# Tuning a nanobody against an Hpt domain

Target, an Hpt domain-containing protein from an unclassified Roseinatronobacter: MTSEVLDHETLAALLEAGGIEIAAALAEQLTNDFTRIHDSADAQISRLDLGEKPDFKAIHMIAHEMKGLALTIGAHKLADVSLRAEVLARDKDGEALASHLPEFTALCDRVRDALEQSIESLIT

Starting nanobody, numbered sequentially rather than by an antibody scheme: QVQLQESGGGLVQAGGSLRLSCAASERISSLGTMGWFRQAPGREREFLAQINLNIGFPYYAESVKDRTTISRDNAKNTVYLEMNNLNADDTGIYFCAASRAFVNFEYFDPHYWGQGTQVTVSS

The predicted pose of the binder on its target:
């Protein structure tokens, strides 16, 4: 079963590799990692909403890290959107980055929901 | 910023073994993943092994998994790579790498890299 934003089979293969006890621990770790990175991105977006200058170094690191996690869990659209954010931050393109971040945030929310649903179906 | 320092490289006889160490500037229990790559002259960097630092579970590249072990020592803040039955194709620079999240290094370039350590296998 594959959702539009998360390849369930990729996540299932990852979680099943070490057996049920490893799967539960890994699922918790992936959720915590996703939440940490997502919260970091939201904090940067909040700074921009308050009129602060983009912290390009921080955004670059956040986008790079989310791209890696997205590829690992099978969230290919999020990986693509993260790569774009990474490039825009590297190039210090503040206007394009600010225009891109709403799409990034919306996709993060959708992937979070899909990840929770997939984990529940695989582990519960 | 995580800093990584490799050690244990050098000259090794064909058929022999290597044991590399990577010391991290932070406690490795606070990182998600550490792993090893190598780069032979004129070739692309090649993933070898990684270890999930929360649960201790290792992952290996298929080409080397039969002769490779990755392990950790939390007390020494260090990750190890052991590889047996070396041959000339194993010559190259071996890099330690890390990420704060658990990620699959076969698809994702780690953010943190060591400077690398040279391993030369004599025939």
């Amino acid at each position: 079963m594959t959702s539009e934003v998360l390849d369930h089979e990729t996540l299932a293969a990852l979680l099943e590799a070490g057996g049920i006890e490893i799967a539960a621990a890994l699922a918790e770790q992936l959720t915590n990692d996703f939440t940490r990175i997502h919260d970091s991105a939201d904090a940067q977006i909040s700074r921009l909403d308050l009129g602060e200058k983009p912290d390009f170094k921080a955004i670059h690191m956040i986008a790079h890290e989310m791209k890696g996690l997205a590829l690992t869990i099978g969230a290919h659209k999020l990986a693509d959107v993260s790569l774009r954010a990474e490039v825009l931050a590297r190039d210090k393109d503040g206007e394009a980055l600010a225009s891109h971040l709403p799409e990034f945030t919306a996709l993060c929310d959708r992937v979070r929901d899909a990840l929770e649903q997939s984990i529940e179906s695989l582990i519960t | 910023q995580v800093q990584l320092q490799e050690s244990g490289g050098g000259l090794v006889q064909a058929g022999g073994s290597l044991r590399l160490s990577c010391a991290a500037s932070e406690r490795i229990s606070s990182l998600g993943t550490m792993g090893w790559f190598r780069q032979a002259p004129g070739r692309e960097r090649e993933f070898l092994a990684q270890i999930n630092l929360n649960i201790g579970f290792p992952y290996y590249a298929e080409s080397v998994k039969d002769r490779t072990t990755i392990s950790r020592d939390n007390a020494k803040n260090t990750v190890y790579l052991e590889m047996n039955n070396l041959n000339a194709d194993d010559t190259g620079i071996y890099f330690c790498a890390a990420s704060r999240a658990f990620v699959n290094f076969e698809y994702f370039d780690p953010h943190y890299w060591g400077q690398g350590t040279q391993v030369t296998v004599s025939s």

The site is a mostly helical face of the target. The nanobody's CDR2 loop lies along target G18, I22, A25 and Q29. Its CDR3 loop spans two stretches of helix, meeting target L26 and D33 on one and residues from M61 to T72 on the other.

All structures and outcomes here come from a structural model, so they are plausible predictions that no experiment has checked. Each design makes one substitution in the template, which is the best design so far, and is compared with it.

## CDR2 and the edge of the site

The first substitution is N54->D, at a CDR2 asparagine that rests against target Q29. The design ranks worse, and the starting sequence remains the template. The model cannot place this variant on the target with confidence, so there are no new contacts to read. Aspartate has nearly the shape of asparagine, which suggests that the trouble is the added negative charge or the loss of the amide's hydrogen-bond donor.

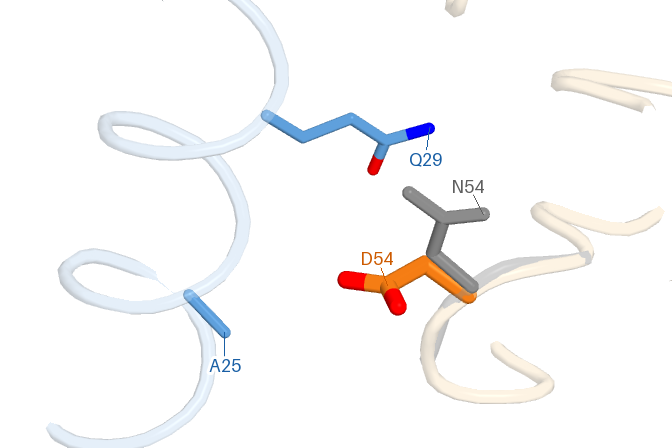
N54->D, laid onto the template's pose near target A25 and Q29, with the old side chain in gray, the new one in orange and target residues in blue. Dashes in these pictures mark polar contacts in a single prediction; the text goes by what most predictions agree on, which may be fewer bonds.

F57->I changes a CDR2 phenylalanine whose ring lies over target G18 and I22. It comes out behind in the prediction and is dropped. Again no reliable pose emerges. Glycine has no side chain and leaves its backbone exposed, and a flat ring may cover such a surface better than a short, branched isoleucine.

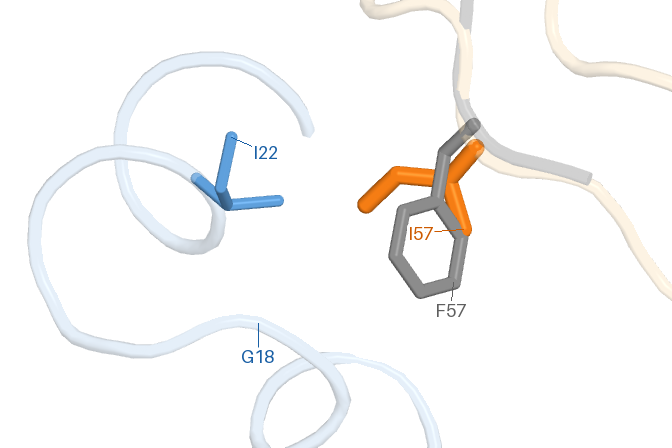
F57->I beside target G18 and I22.

## The polar rim around Q29, D33 and E65

In CDR3, R100->Y replaces an arginine that only grazes target D33, R36 and E65. Predicted affinity rises, and this design becomes the template. The tyrosine touches the same residues just as lightly, but the neighbouring binder residue A101 now leans on target E65. Removing a positive charge near target R36 may help, or the ring may settle the loop. The contacts do not decide between these ideas.

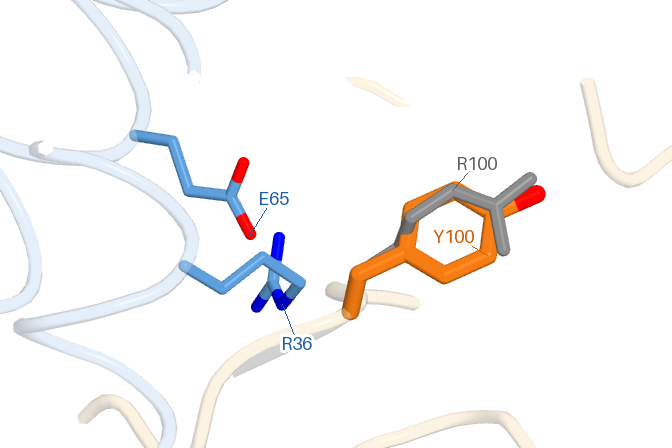
R100->Y near target R36 and E65.

Y100->P puts proline in place of that tyrosine, on the fringe of target D33, R36 and E65. The modelled interaction gets weaker, so Y100 stays. Proline does sit against E65, but further along the chain binder Y112 loses contact with target M61. Proline restricts the backbone and may shift the loop, so a closer contact at one position need not benefit the whole interface.

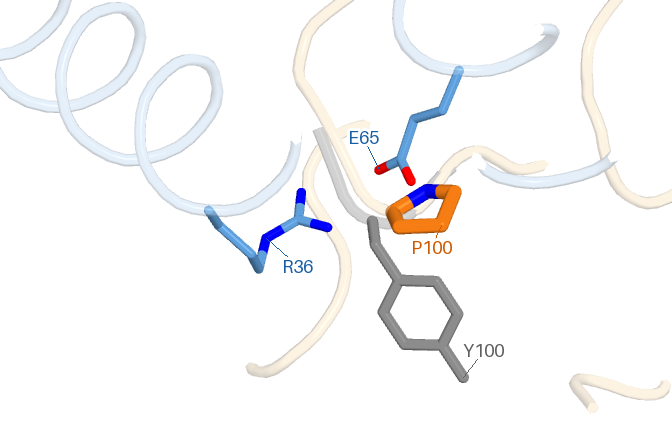
Y100->P near target R36 and E65.

N54->D is now made in the template carrying Y100, where the asparagine still lies against target Q29. This design ranks far worse and is set aside. As before, the model finds no dependable arrangement for the complex. The same direction in both backgrounds supports a preference for the neutral amide over the acid here.

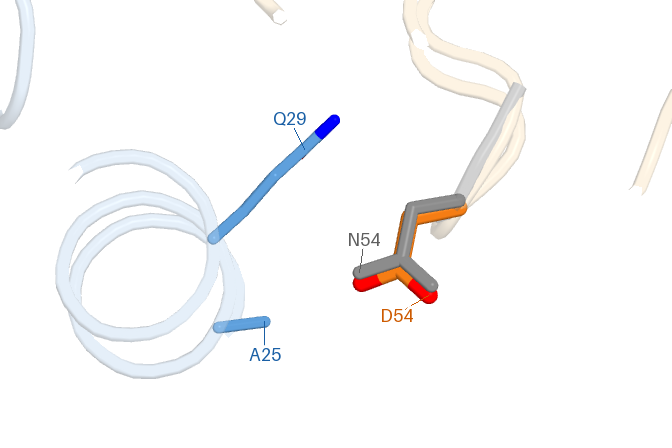
N54->D, laid onto the pose of the Y100 template near target A25 and Q29.

Y100->W offers a larger ring at the position that skims target D33, R36 and E65. Predicted affinity falls, and the template keeps its tyrosine. Tryptophan makes the same faint contacts, so they do not explain the difference. Being aromatic is evidently not enough, and tyrosine's size or hydroxyl group may matter.

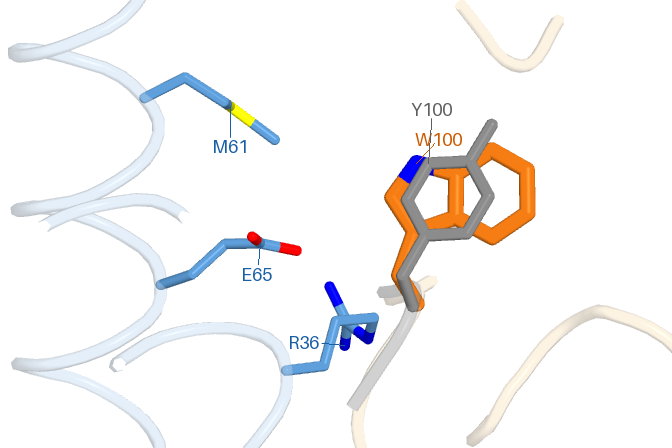
Y100->W with target R36, M61 and E65.

## The helical face and the loops around it

F102->N alters a CDR3 residue in the middle of the site. In the template, its ring nestles among target L14, L26 and T72, while its backbone forms a hydrogen bond with target D33. The design comes out far behind in the prediction and is discarded. Its position on the target is too uncertain to interpret. A small polar amide would probably leave the leucine-lined hollow underfilled and find few hydrogen-bond partners there.

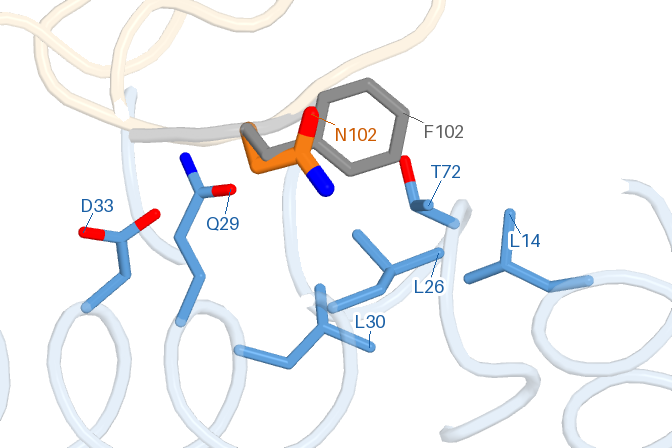
F102->N among target L14, L26, Q29, L30, D33 and T72.

P110->V replaces a CDR3 proline that only brushes target H64. The modelled interaction gets much weaker, and the proline is retained. The variant yields no trustworthy pose. With so little direct contact to lose, the likelier cause is loop shape: proline's rigid backbone may position binder D109 and H111, which both reach the target.

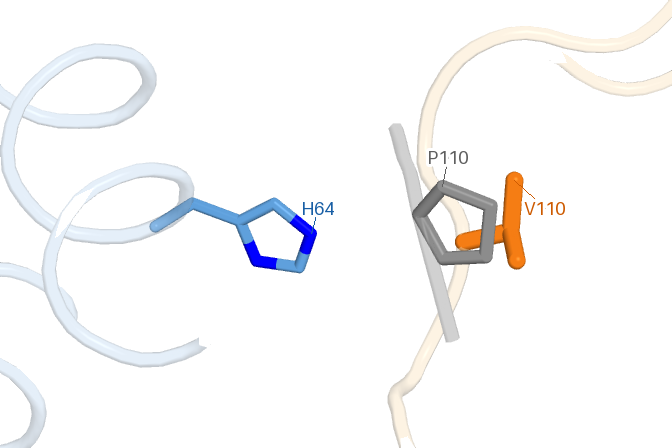
P110->V next to target H64.

In CDR1, G32->R adds a long, charged side chain to a glycine that makes only glancing contact with target Q29. It ranks far worse, leaving the template unchanged. The model does not settle on a binding mode. Although the acidic target D33 is nearby, there may be no room for arginine, or the loop may need a backbone geometry that suits glycine.

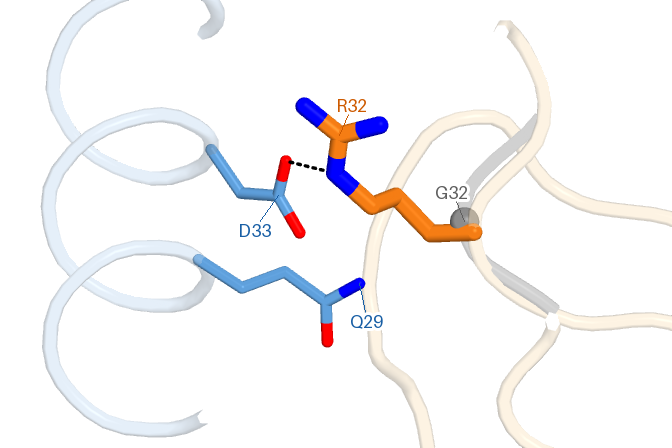
G32->R near target Q29 and D33.

F57->I is next made in the Y100 template, where the phenylalanine again covers target G18 and I22. Predicted affinity falls, so F57 remains. This time there is a pose to inspect: isoleucine keeps the contact with I22 but no longer reaches G18. Binder H111 picks up a contact with target H64, which does not make up the difference. The result fits the idea that this patch favors a broad ring.

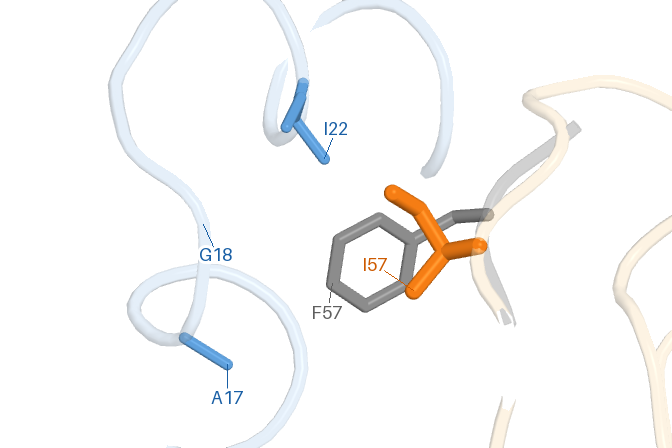
F57->I with target A17, G18 and I22.

F102->W enlarges the ring that sits among target L14, L26 and T72 and whose backbone bonds to D33. The design ranks far worse and is not kept. Tryptophan preserves the backbone bond, touches L14 and L26, and reaches Q29 and L30, but it leaves T72. Elsewhere, binder I55 parts from target A25, binder F57 from target I22, and binder A101 from target E65. The bigger ring seems to fit only by nudging the rest of the nanobody out of place.

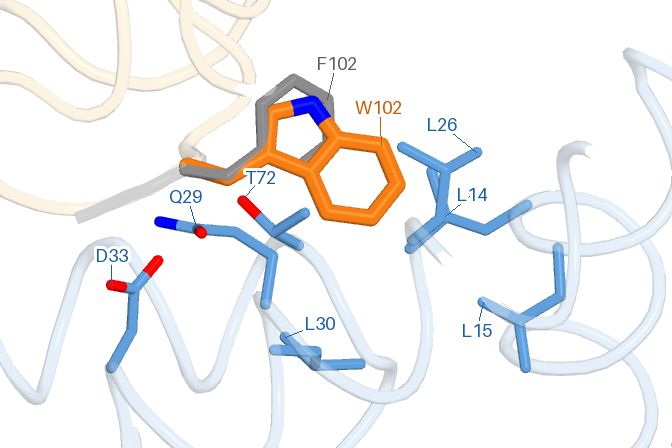
F102->W among target L14, L15, L26, Q29, L30, D33 and T72.

Y100->Q puts a neutral, flexible side chain in place of the tyrosine at the margin of target D33, R36 and E65. It comes out behind in the prediction, and Y100 is kept. Glutamine's contacts are as light as tyrosine's and offer no explanation. Since proline, tryptophan and glutamine are all uncharged, lacking arginine's charge cannot be tyrosine's whole advantage.

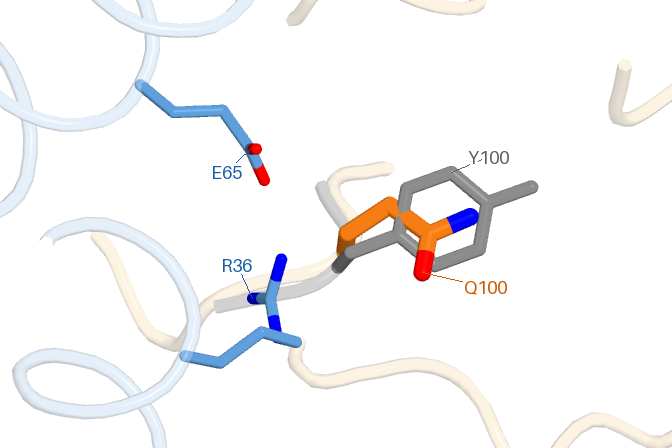
Y100->Q near target R36 and E65.

F102->M exchanges the ring lodged between target L14, L26 and T72 for a flexible hydrophobic chain. Predicted affinity falls steeply, and the template stands. No well-defined complex is predicted. Together with asparagine and tryptophan, this suggests that the hollow selects for shape as well as hydrophobicity, with phenylalanine supplying a rigid ring of suitable size.

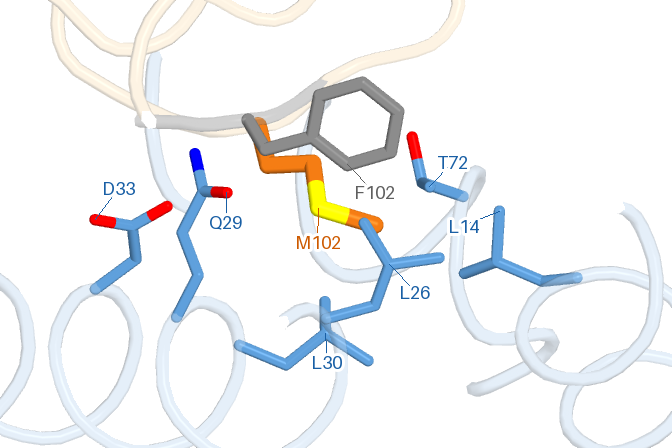
F102->M among target L14, L26, Q29, L30, D33 and T72.

## CDR3 along the stretch from M61 to T72

H111->Y changes a histidine near the end of CDR3 that, in the template, rests on target M61. The modelled interaction gets much stronger, and the design becomes the template, carrying both Y100 and Y111. The tyrosine lies against target H60, M61 and H64 and forms a hydrogen bond with H60. Its longer ring and polar tip probably suit this mix of methionine and histidines.

The rest of the loop also adjusts. Binder Y107 meets target L71 and T72, and binder D109 presses against target H64, while binder F108 loses its contacts with target H64, K67 and G68. The gain may therefore reflect a reseated loop as well as the new side chain.

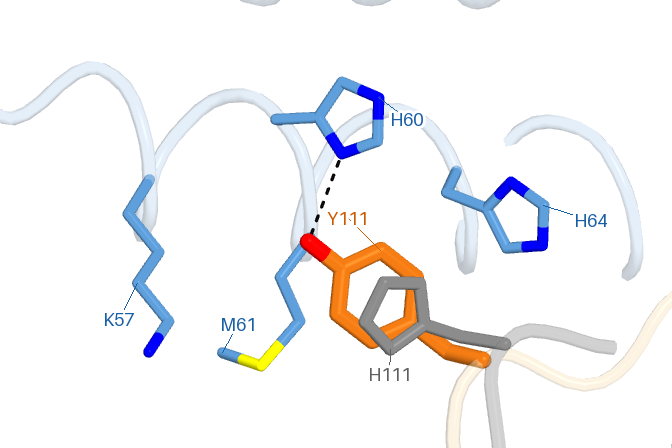
H111->Y with target K57, H60, M61 and H64.

N104->L replaces a CDR3 asparagine that lies against target T72 and bonds to it through the backbone. The design comes out ahead in the prediction and is adopted as the template. Leucine keeps both interactions with T72 and also reaches target L14. A backbone hydrogen bond can survive a change of side chain, so the likely benefit is added hydrophobic contact at little polar cost.

Binder G32 also gains a backbone hydrogen bond to target Q29, and binder F108 returns to target H64 and K67. The side-on contacts that binder Y107 and D109 gained in the previous design disappear, so this part of the loop seems to have more than one way to sit.

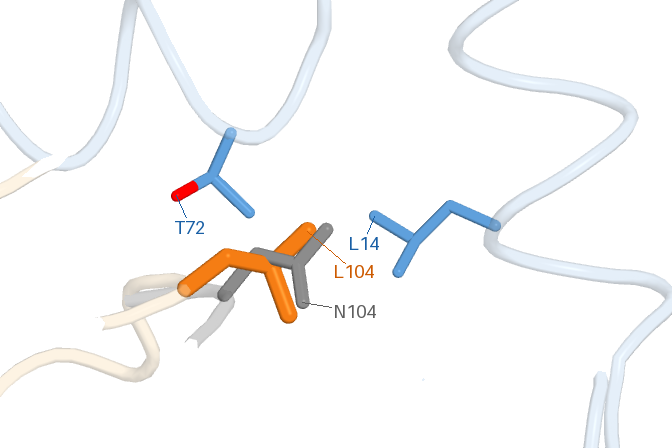
N104->L beside target L14 and T72.

## The resulting interface

The best design overall combines R100->Y, H111->Y and N104->L. It ranks far better than the starting nanobody, and its interface is predicted with confidence.

Final sequence: QVQLQESGGGLVQAGGSLRLSCAASERISSLGTMGWFRQAPGREREFLAQINLNIGFPYYAESVKDRTTISRDNAKNTVYLEMNNLNADDTGIYFCAASYAFVLFEYFDPYYWGQGTQVTVSS

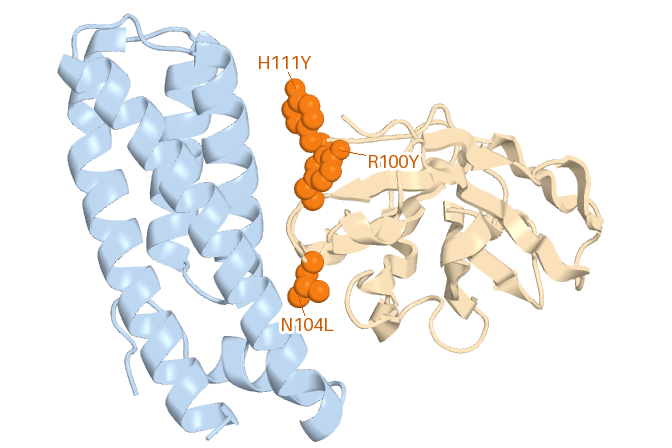
The final complex, with the target in pale blue, the nanobody in pale orange and the side chains that differ from the start as orange spheres.

At the centre of the site, the predictions favor hydrophobic side chains of well-matched size. Binder F102 sits against target L26, Q29 and T72, and polar, flexible and larger replacements all fare far worse. Beside it, leucine at 104 is favored over asparagine and reaches target L14. Binder A101, V103 and F108 extend the contact along the helix, while backbone hydrogen bonds from binder 101, 102, 104 and 109 hold CDR3 to target E65, D33, T72 and H64, respectively.

Around the edges, the predictions favor aromatic rings. Binder F57 covers target G18 and I22, and Y111 lies over target H60, M61 and H64, although its hydrogen bond to H60 is not seen in the final model. Tyrosine is also the best residue tried at binder position 100, for reasons its contacts leave open.

Near target Q29, the favored binder residues are a neutral N54 and a small G32, alongside the hydrogen bond from N52. The changes to avoid, by these predictions, are an acid at 54, arginine at 32, shrinking the ring at 57 to isoleucine, altering the fit of F102, and giving up the proline at 110 that probably shapes CDR3.